The target is a DUF4829 domain-containing protein from the bacterium Psychroflexus; the sequence shown may be one domain of it. The binder is an antibody Fv, a heavy-chain and a light-chain variable domain. Every structure and binding call below was computed by a model, and none was measured in a laboratory.

Target sequence: MKLIKLLSVIVIFTVIPSNAQNTAEQTVNAFFEALNAKDVAKIEKLCLDNLVLNSLSVTSESSKLNQQNLKGFLHSLKQMPETLKIKEVITKTKSRDDNYIEHFWLEYEFYVNDKLSHKGVNSITLLKGANGWKISAITDTRISEK

Starting binder, heavy chain then light chain: VH: EVQLVQSGPELKKPGASVKVSCKASGYTFTKSPINWVRQAPGQGLEWMGWIDTETGEPTYADDFKGRFVFSLDTSVSTAYLQISSLKAEDTAVYYCERAGGSYNWGQGTLVTVSS VL: DIQVTQSPSSLSASVGDRVTITCITSTDVGYLLNWYQQKPGKVPKLLISGADKLHPGVPSRFSGSGSGTDFTLTISSLQPEDVATYYCLQFLFDEATFGQGTKVEIK

Backbone model:
């Protein structure tokens, strides 16, 4: 009798954290944290395998488009010197969603070794699948200050 | 200590093939990609491309798409460069380099292609 | 492809001279540019990473500067052991490009 009541109290203390999936915003935040840490394994988990990255570099005289797949993007991070600090800082956020697609328009500043490298916009699309929100496309502009 | 030890010099005829090896030690091989760099006699350094040592997936510079093939044997921590249909202009020193980290270089492998 | 133009292709200077070497990239690479030294008969070695970070063990007379498209390697006081060819390498994205090199000699 008394032992059964103790087991009931023990059941109350066995609260298992829910396996709640991250929101699209939490997924984007985790992506930039992983980028800043050059954590390629975490970036890979946050993205769809067929992710396409478009980067438009803009100067006063020209613009140049670069396209990468996820593997190419991860490879570029692996090539960086370990001591090279990178940090992308989001300065303004706009988003829209329909519960299945969420799009972010992010104004950003990118720093290398604590010095401003460039500014621009990240246009990021996420899709909600069976495994939660995943990044499906990134298009950014890289606007340098001369 | 990190070391990249390359295979010895090769003398080949035009149309032959060559396979250069680059054995890595002193670090976790699969954690750092391997770059391949060419230097023709009296010329500058040319980046040829690189291979992801975790996945085995290569990326080639435009001038090296075709006859140049990067490969791995992760069981012996070794990267390979194979050049097919050798031409006289392939005469060069070929370097492997550990990407990222401390940018360690192999000692280079001279490939000479002459008739 | 991102092109890298290095200048001059060669120079000759006296011991103690200030030497500058320039790299210009065809697109903005931010700070993603390294400098290498290759002494005669030797393998290349890293001098400067990320445009301006001195690699451990490299003498303090070497410095790097610049960002975006314009980069400079400076030797504040040229020494006899600095006779070498110097290369810049851009590594934006998953590709890289060497400059053509600058051969430095003592007069």
């Amino acid at each position: 009798m008394k032992l059964i009541k103790l087991l009931s109290v023990i059941v109350i203390f066995t609260v298992i954290p829910s396996n709640a999936q991250n929101t699209a915003e939490q997924t984007v935040n985790a992506f930039f944290e992983a980028l800043n840490a050059k954590d390629v394994a975490k970036i890979e988990k946050l993205c769809l395998d067929n992710l396409v990255l478009n980067s438009l570099s803009v100067t006063s005289e020209s613009s140049k488009l670069n396209q990468q797949n996820l593997k190419g993007f991860l490879h570029s991070l692996k090539q960086m010197p370990e001591t090279l600090k990178i940090k992308e800082v989001i300065t303004k956020t706009k988003s829209r969603d329909d519960n299945y697609i969420e799009h972010f328009w992010l104004e950003y500043e990118f720093y290398v070794n604590d010095k401003l490298s460039h500014k621009g916009v990240n246009s990021i699309t996420l899709l909600k699948g069976a495994n939660g929100w995943k990044i499906s496309a990134i298009t950014d502009t890289r606007i340098s200050e001369k | 200590e990190v070391q990249l030890v390359q295979s010895g010099p090769e003398l080949k005829k035009p149309g032959a093939s060559v396979k250069v090896s680059c054995k890595a030690s002193g670090y976790t091989f699969t954690k750092s990609p391997i770059n391949w760099v060419r230097q023709a006699p009296g010329q500058g350094l040319e980046w040829m491309g690189w291979i992801d040592t975790e996945t085995g997936e290569p990326t080639y510079a435009d001038d090296f798409k075709g006859r140049f093939v990067f490969s791995l044997d992760t069981s012996v921590s070794t990267a390979y460069l194979q050049i097919s249909s050798l031409k006289a202009e392939d005469t060069a020193v070929y370097y492997c380099e550990r990407a990222g980290g401390s940018y360690n270089w192999g000692q280079g492998t001279l490939v000479t292609v002459s008739s | 492809d991102i092109q890298v133009t290095q200048s001059p292709s060669s120079l000759s200077a006296s011991v103690g001279d200030r030497v500058t070497i320039t790299c210009i990239t065809s697109t903005d690479v931010g700070y993603l540019l390294n400098w290498y030294q290759q002494k005669p008969g030797k393998v290349p070695k890293l001098l400067i990473s990320g445009a301006d970070k001195l690699h451990p063990g490299v003498p303090s007379r070497f410095s790097g500067s610049g960002s975006g498209t314009d980069f400079t390697l400076t030797i504040s006081s040229l020494q006899p052991e600095d006779v070498a060819t110097y290369y810049c390498l851009q590594f934006l994205f998953d590709e890289a490009t060497f400059g053509q090199g600058t051969k430095v000699e003592i007069k």

Residues are numbered sequentially along each chain, not by an antibody numbering scheme.

The site on the target combines a helix carrying K71, G72, H75, S76, K78 and Q79, the loop that follows it (M80 to L84), and nearby strands with S55, N66, Q68, V112, K115, S117 and R142. It is rich in positive charge, with nonpolar patches around M80, P81, L84 and V112. In the starting model, heavy-chain D52 and E54 paired with target K78, heavy-chain E57 with K71, and light-chain D52 with K115. Light-chain Y31 and F93 supplied aromatic surface, and heavy-chain Y103 reached Q79 and P81.

### Heavy-chain E to D at position 57, light-chain H to E at position 55

This pair was predicted to improve binding, and it became the parent. Heavy-chain E57, in CDR-H2, had made a salt bridge with target K71. The shorter D57 still rested against K71, but the salt bridge was gone. Light-chain H55, in CDR-L2, had no lasting contact, and E55 only grazed T83. These contacts don't explain the gain, and the two substitutions can't be separated.

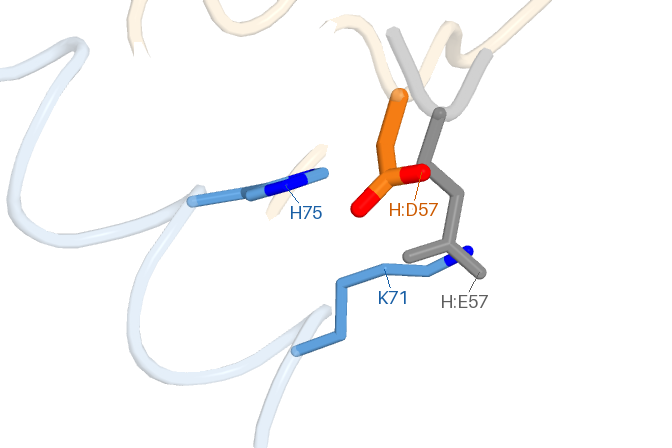
Heavy-chain E to D at position 57, with the old side chain in gray, the new one in orange and target residues K71 and H75 in blue. Dashes in these pictures mark polar contacts in a single prediction; some don't hold up in repeat predictions, and the text doesn't count them.

### Heavy-chain D to L at position 57, light-chain F to T at position 93

The model made this design far less likely to bind, so the parent stayed. Heavy-chain L57 lost the contact with target K71. In CDR-L3, light-chain F93 had lain across S55, N66 and Q68, with its backbone hydrogen-bonded to Q79; T93 only brushed Q68 and S76. Probably an uncharged side chain suits K71 poorly and a small one leaves the strand surface uncovered, though the shares of blame are unknown.

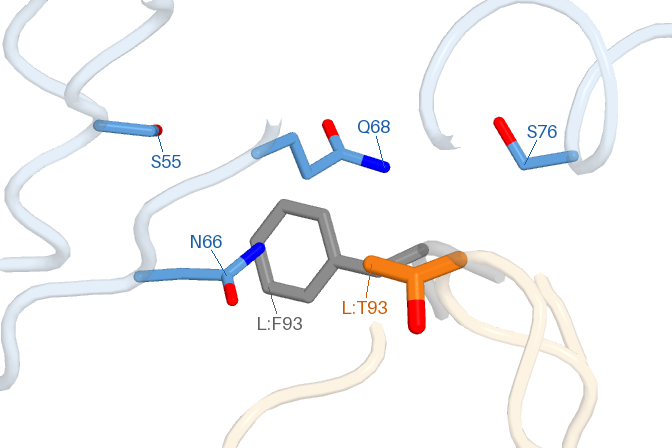
Light-chain F to T at position 93, near target residues S55, N66, Q68 and S76.

### Heavy-chain D to E at position 57, light-chain F to H at position 93

Together these were expected to reduce affinity, and the parent was kept. Heavy-chain E57 regained a salt bridge with target K71, yet that did not rescue the design. Light-chain H93 kept Q68 but gave up S55 and N66, while its backbone bonded to H75 and S76 instead of Q79. The imidazole ring is smaller and more polar than phenylalanine's, which may be why it covered less. Heavy-chain D52 also lost its hydrogen bond to H75.

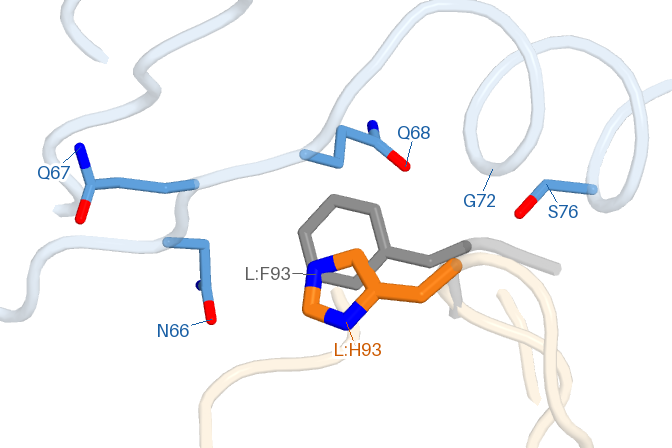
Light-chain F to H at position 93, with the old binder laid onto the new pose, near target residues N66, Q67, Q68, G72 and S76.

### Heavy-chain A to L at position 99, light-chain G to D at position 30

The calculation strongly disfavored this pair, and the parent was unchanged. Heavy-chain A99, in CDR-H3, had sat lightly beside target K78 and Q79; light-chain G30, in CDR-L1, had been near S117. With both replaced, the model could not settle on a dependable arrangement of the complex, so no new contacts can be read. Both new side chains are larger than the old, and crowding is one possible cause.

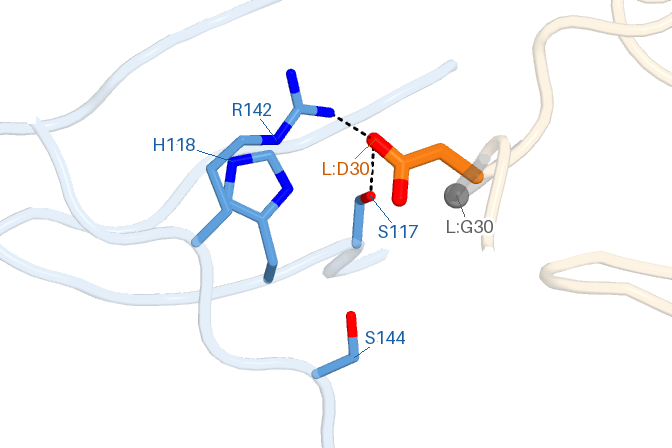
Light-chain G to D at position 30, near target residues S117, H118, R142 and S144.

### Light-chain Y to I at position 31

This single substitution had a negative predicted effect, so the parent remained. Light-chain Y31, in CDR-L1, had covered target V112, K115 and S117; I31 held only V112. The binder also shifted, and heavy-chain D52 and E54 lost contacts with H75 and K78 respectively. Isoleucine is nonpolar and lacks the aromatic ring and hydroxyl, so it was likely a poorer partner for the mixed surface around K115 and S117.

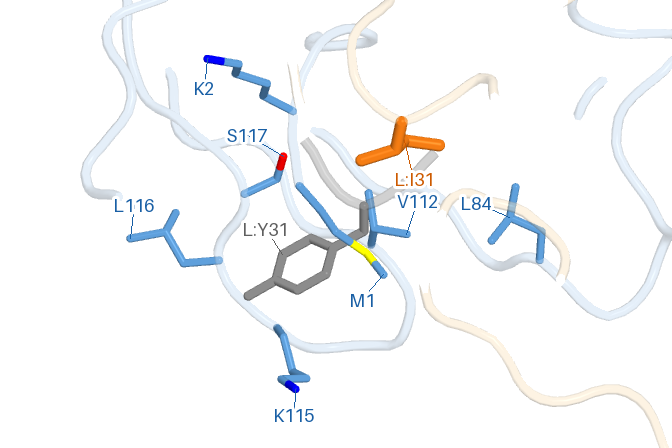
Light-chain Y to I at position 31, near target residues M1, K2, L84, V112, K115, L116 and S117.

### Heavy-chain G to M at position 100, light-chain D to E at position 94

The model saw essentially no change, and the parent was retained. Heavy-chain M100, in CDR-H3, gained firmer contact with target Q79 and P81 than G100 had. Light-chain E94, in CDR-L3, stayed against G72, and its backbone bonded to S76. More contact brought no predicted benefit, and the contacts don't show why.

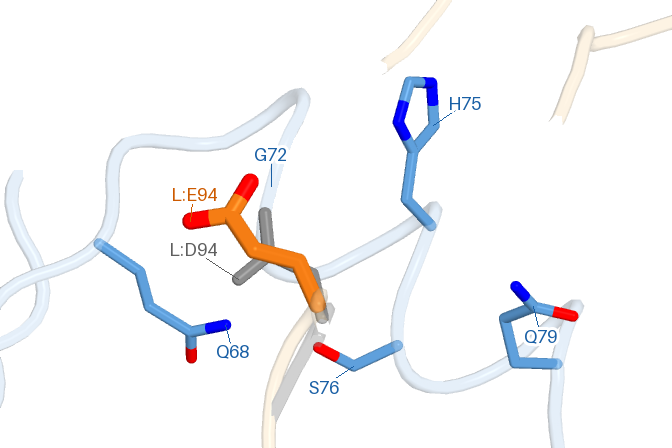
Light-chain D to E at position 94, near target residues Q68, G72, H75, S76 and Q79.

### Heavy-chain S to Y at position 32

The calculation favored this substitution, and it was carried forward into a new parent. Heavy-chain S32, in CDR-H1, had made no lasting contact. Y32 lay against target E82 and hydrogen-bonded to it. Tyrosine offers both an aromatic surface and a hydroxyl, so the likely gain was a new contact where the smaller serine had none.

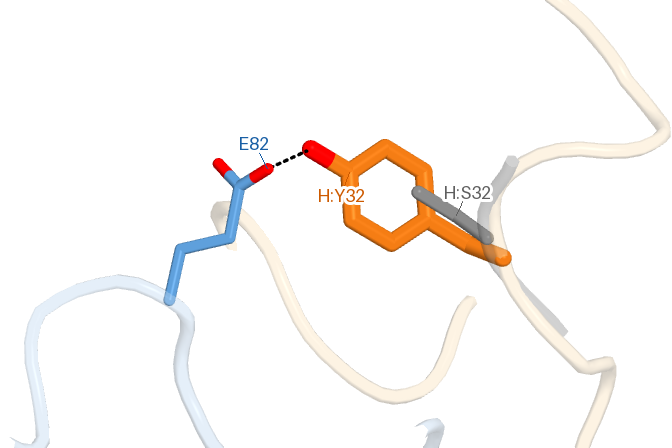
Heavy-chain S to Y at position 32, beside target residue E82.

### Heavy-chain P to L at position 33

This design, too, was more likely to bind by the model, and it became the parent. Heavy-chain P33, next to Y32 in CDR-H1, had touched target K78. L33 reached both K78 and Q79, plausibly because its side chain is longer. Elsewhere, light-chain T27 gained contact with K64, and the backbone of light-chain F91 bonded to Q79, while heavy-chain D52 lost its packing against K78.

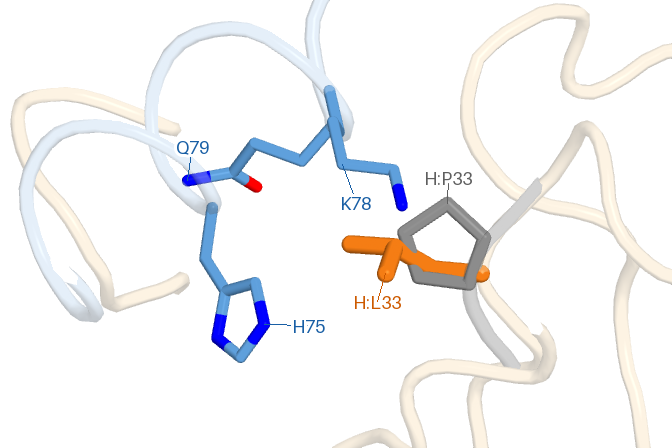
Heavy-chain P to L at position 33, near target residues H75, K78 and Q79.

### Light-chain D to S at position 94, light-chain E to F at position 95

Here the prediction was weaker binding, and the parent stood. Light-chain S94 still lay against target G72, as D94 had. F95 made no lasting contact, whereas the backbone at E95 had bonded to Q79. The backbone bonds from light-chain F91 and F93 to Q79 disappeared as well. Losing that shared set of bonds is a reasonable explanation, but the two substitutions were not tested apart.

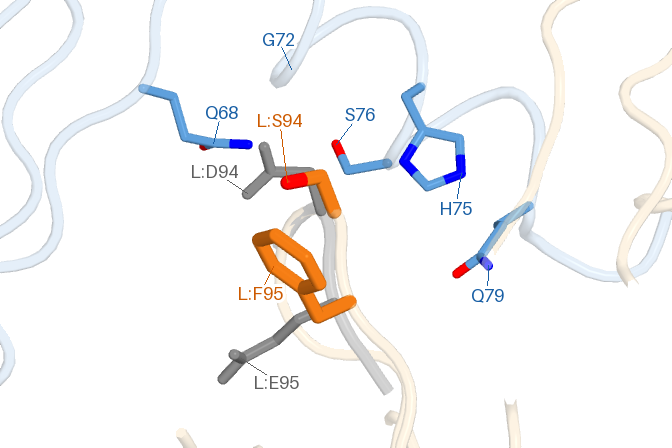
Light-chain D to S at position 94 and E to F at position 95, near target residues Q68, G72, H75, S76 and Q79.

### Light-chain D to Q at position 28, light-chain F to T at position 93

A large drop in binding was predicted, leaving the parent in place. Light-chain D28, in CDR-L1, had hydrogen-bonded to target S144; Q28 touched S144 without that bond. Light-chain T93 kept Q68 but lost S55, N66 and the backbone bond to Q79. The smaller threonine again left much of the strand surface uncovered, a likely contributor, though Q28 may share the blame.

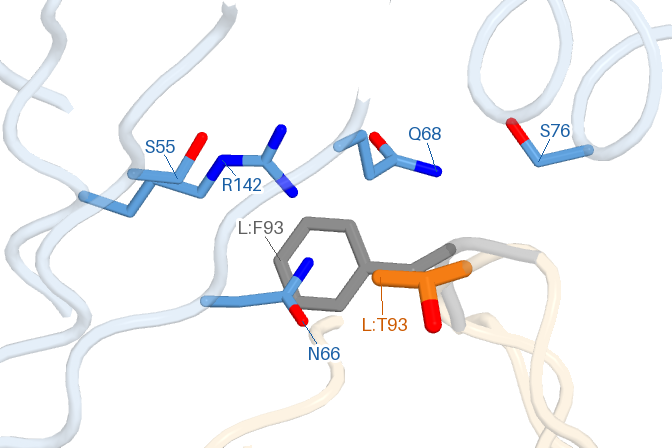
Light-chain F to T at position 93, near target residues S55, N66, Q68, S76 and R142.

### Light-chain N to G at position 34

Predicted binding was about level with the parent, which was kept. Light-chain N34, in CDR-L1, had only skimmed target P81, and G34 did not touch the target lastingly. With so little contact at the start, there was probably little to lose. Small losses at light-chain T27 and F91 did not register in the outcome.

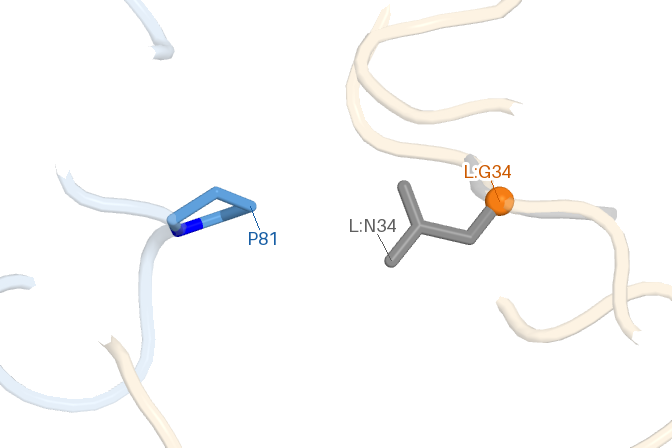
Light-chain N to G at position 34, near target residue P81.

### Light-chain Y to F at position 31

Removing one hydroxyl was expected to reduce affinity sharply, and the parent was not replaced. Light-chain F31 moved onto target M80, L84, I86, F110 and V112, all nonpolar, and left K115 and S117. The loss of contact with those two residues, also seen with isoleucine, may be the cost. Light-chain F91 and F93 gave up contacts too.

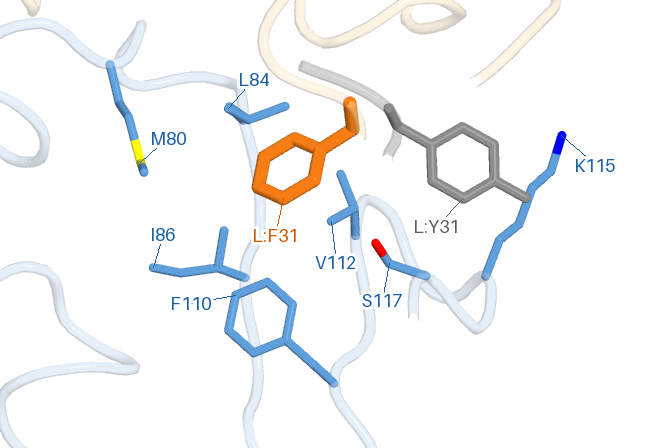
Light-chain Y to F at position 31, near target residues M80, L84, I86, F110, V112, K115 and S117.

### Heavy-chain K to D at position 31, light-chain A to L at position 96

The predicted effect was positive, and both substitutions entered the new parent. Heavy-chain K31, in CDR-H1, had formed a salt bridge with target E82; D31 gave that up and only skirted K78. Light-chain L96, in CDR-L3, touched Q79 as slightly as A96 had. Heavy-chain L33 gained H75, and heavy-chain A99 and G100 gained contacts with Q79. An acid near K78 is a sensible charge match, but the contacts don't settle which change helped.

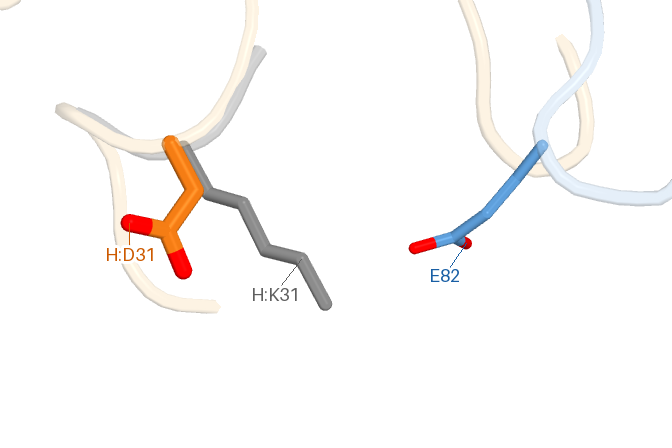
Heavy-chain K to D at position 31, near target residue E82.

### Heavy-chain Y to A at position 32, light-chain Y to F at position 31

By the model this was a near tie, so the parent stayed. Heavy-chain A32 lost all lasting contact with target E82. Light-chain F31 this time kept V112, K115 and S117, matching the tyrosine's contacts. That retention may explain why phenylalanine was tolerated here, but the pairing leaves the separate effects unknown. It also casts some doubt on how much heavy-chain Y32 contributes in this later parent.

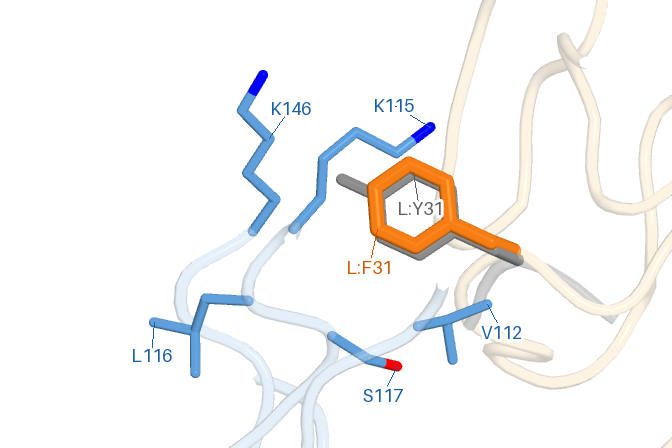
Light-chain Y to F at position 31, near target residues V112, K115, L116, S117 and K146.

### Light-chain S to V at position 49, light-chain L to V at position 92

Neither a gain nor a loss of note was predicted, and the parent was kept. Light-chain V49, a framework position, added target L84 to the P81 contact that S49 had made. Light-chain V92, in CDR-L3, is shorter than leucine and only lightly met R142. Light-chain F93 shifted from Q68 towards R142. These small gains and losses may have offset each other.

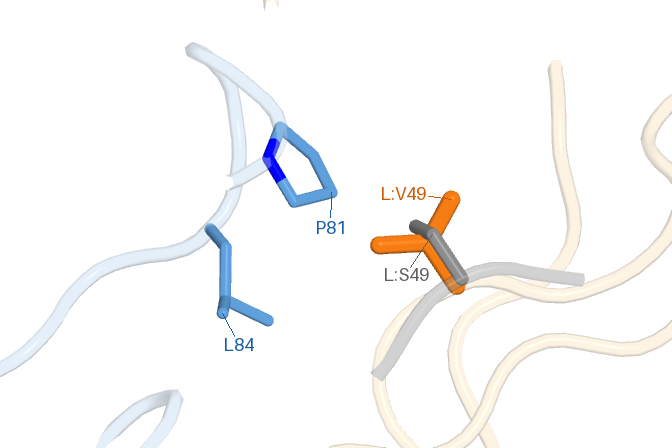
Light-chain S to V at position 49, near target residues P81 and L84.

### The final design

The best design was the parent set by heavy-chain K31D and light-chain A96L, which also carries heavy-chain S32Y, P33L and E57D and light-chain H55E. It was predicted to bind far better than the starting design, with a confidently modelled interface.

Final binder, heavy chain then light chain: VH: EVQLVQSGPELKKPGASVKVSCKASGYTFTDYLINWVRQAPGQGLEWMGWIDTETGDPTYADDFKGRFVFSLDTSVSTAYLQISSLKAEDTAVYYCERAGGSYNWGQGTLVTVSS VL: DIQVTQSPSSLSASVGDRVTITCITSTDVGYLLNWYQQKPGKVPKLLISGADKLEPGVPSRFSGSGSGTDFTLTISSLQPEDVATYYCLQFLFDELTFGQGTKVEIK

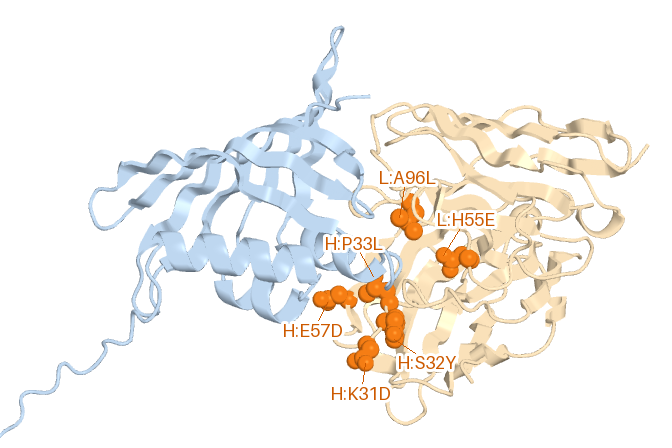
The whole final complex, with the target in pale blue, the binder in pale orange and the side chains that differ from the start as orange spheres.

### What this target wants from a binder

The predictions favor acids facing the target's lysines. Heavy-chain D52 and E54 meet K78, and light-chain D52 meets K115, in the final model; none of the three was itself varied. At heavy-chain 57, beside K71, aspartate was in every favored design, while leucine and glutamate appeared in weaker ones, always alongside another change.

Light-chain 93 appears to want a broad aromatic side chain over S55, N66 and Q68. Threonine and histidine both fared worse there, though never tested alone. Light-chain 31 is best kept as tyrosine, in touch with V112, K115 and S117: isoleucine and phenylalanine each lost ground alone, and phenylalanine held level only in a later parent, where it kept those contacts.

Heavy-chain 33 favors leucine over proline, against K78 and Q79. Heavy-chain 32 gained from tyrosine beside E82, but its later loss, paired with another change, cost little. The predictions advise caution with bulk at heavy-chain 99 and light-chain 30, and with changes at light-chain 94 and 95 that disturb the backbone bonds to Q79. Light-chain 34 looks tolerant, as do light-chain 49 and 92 when changed together to valine.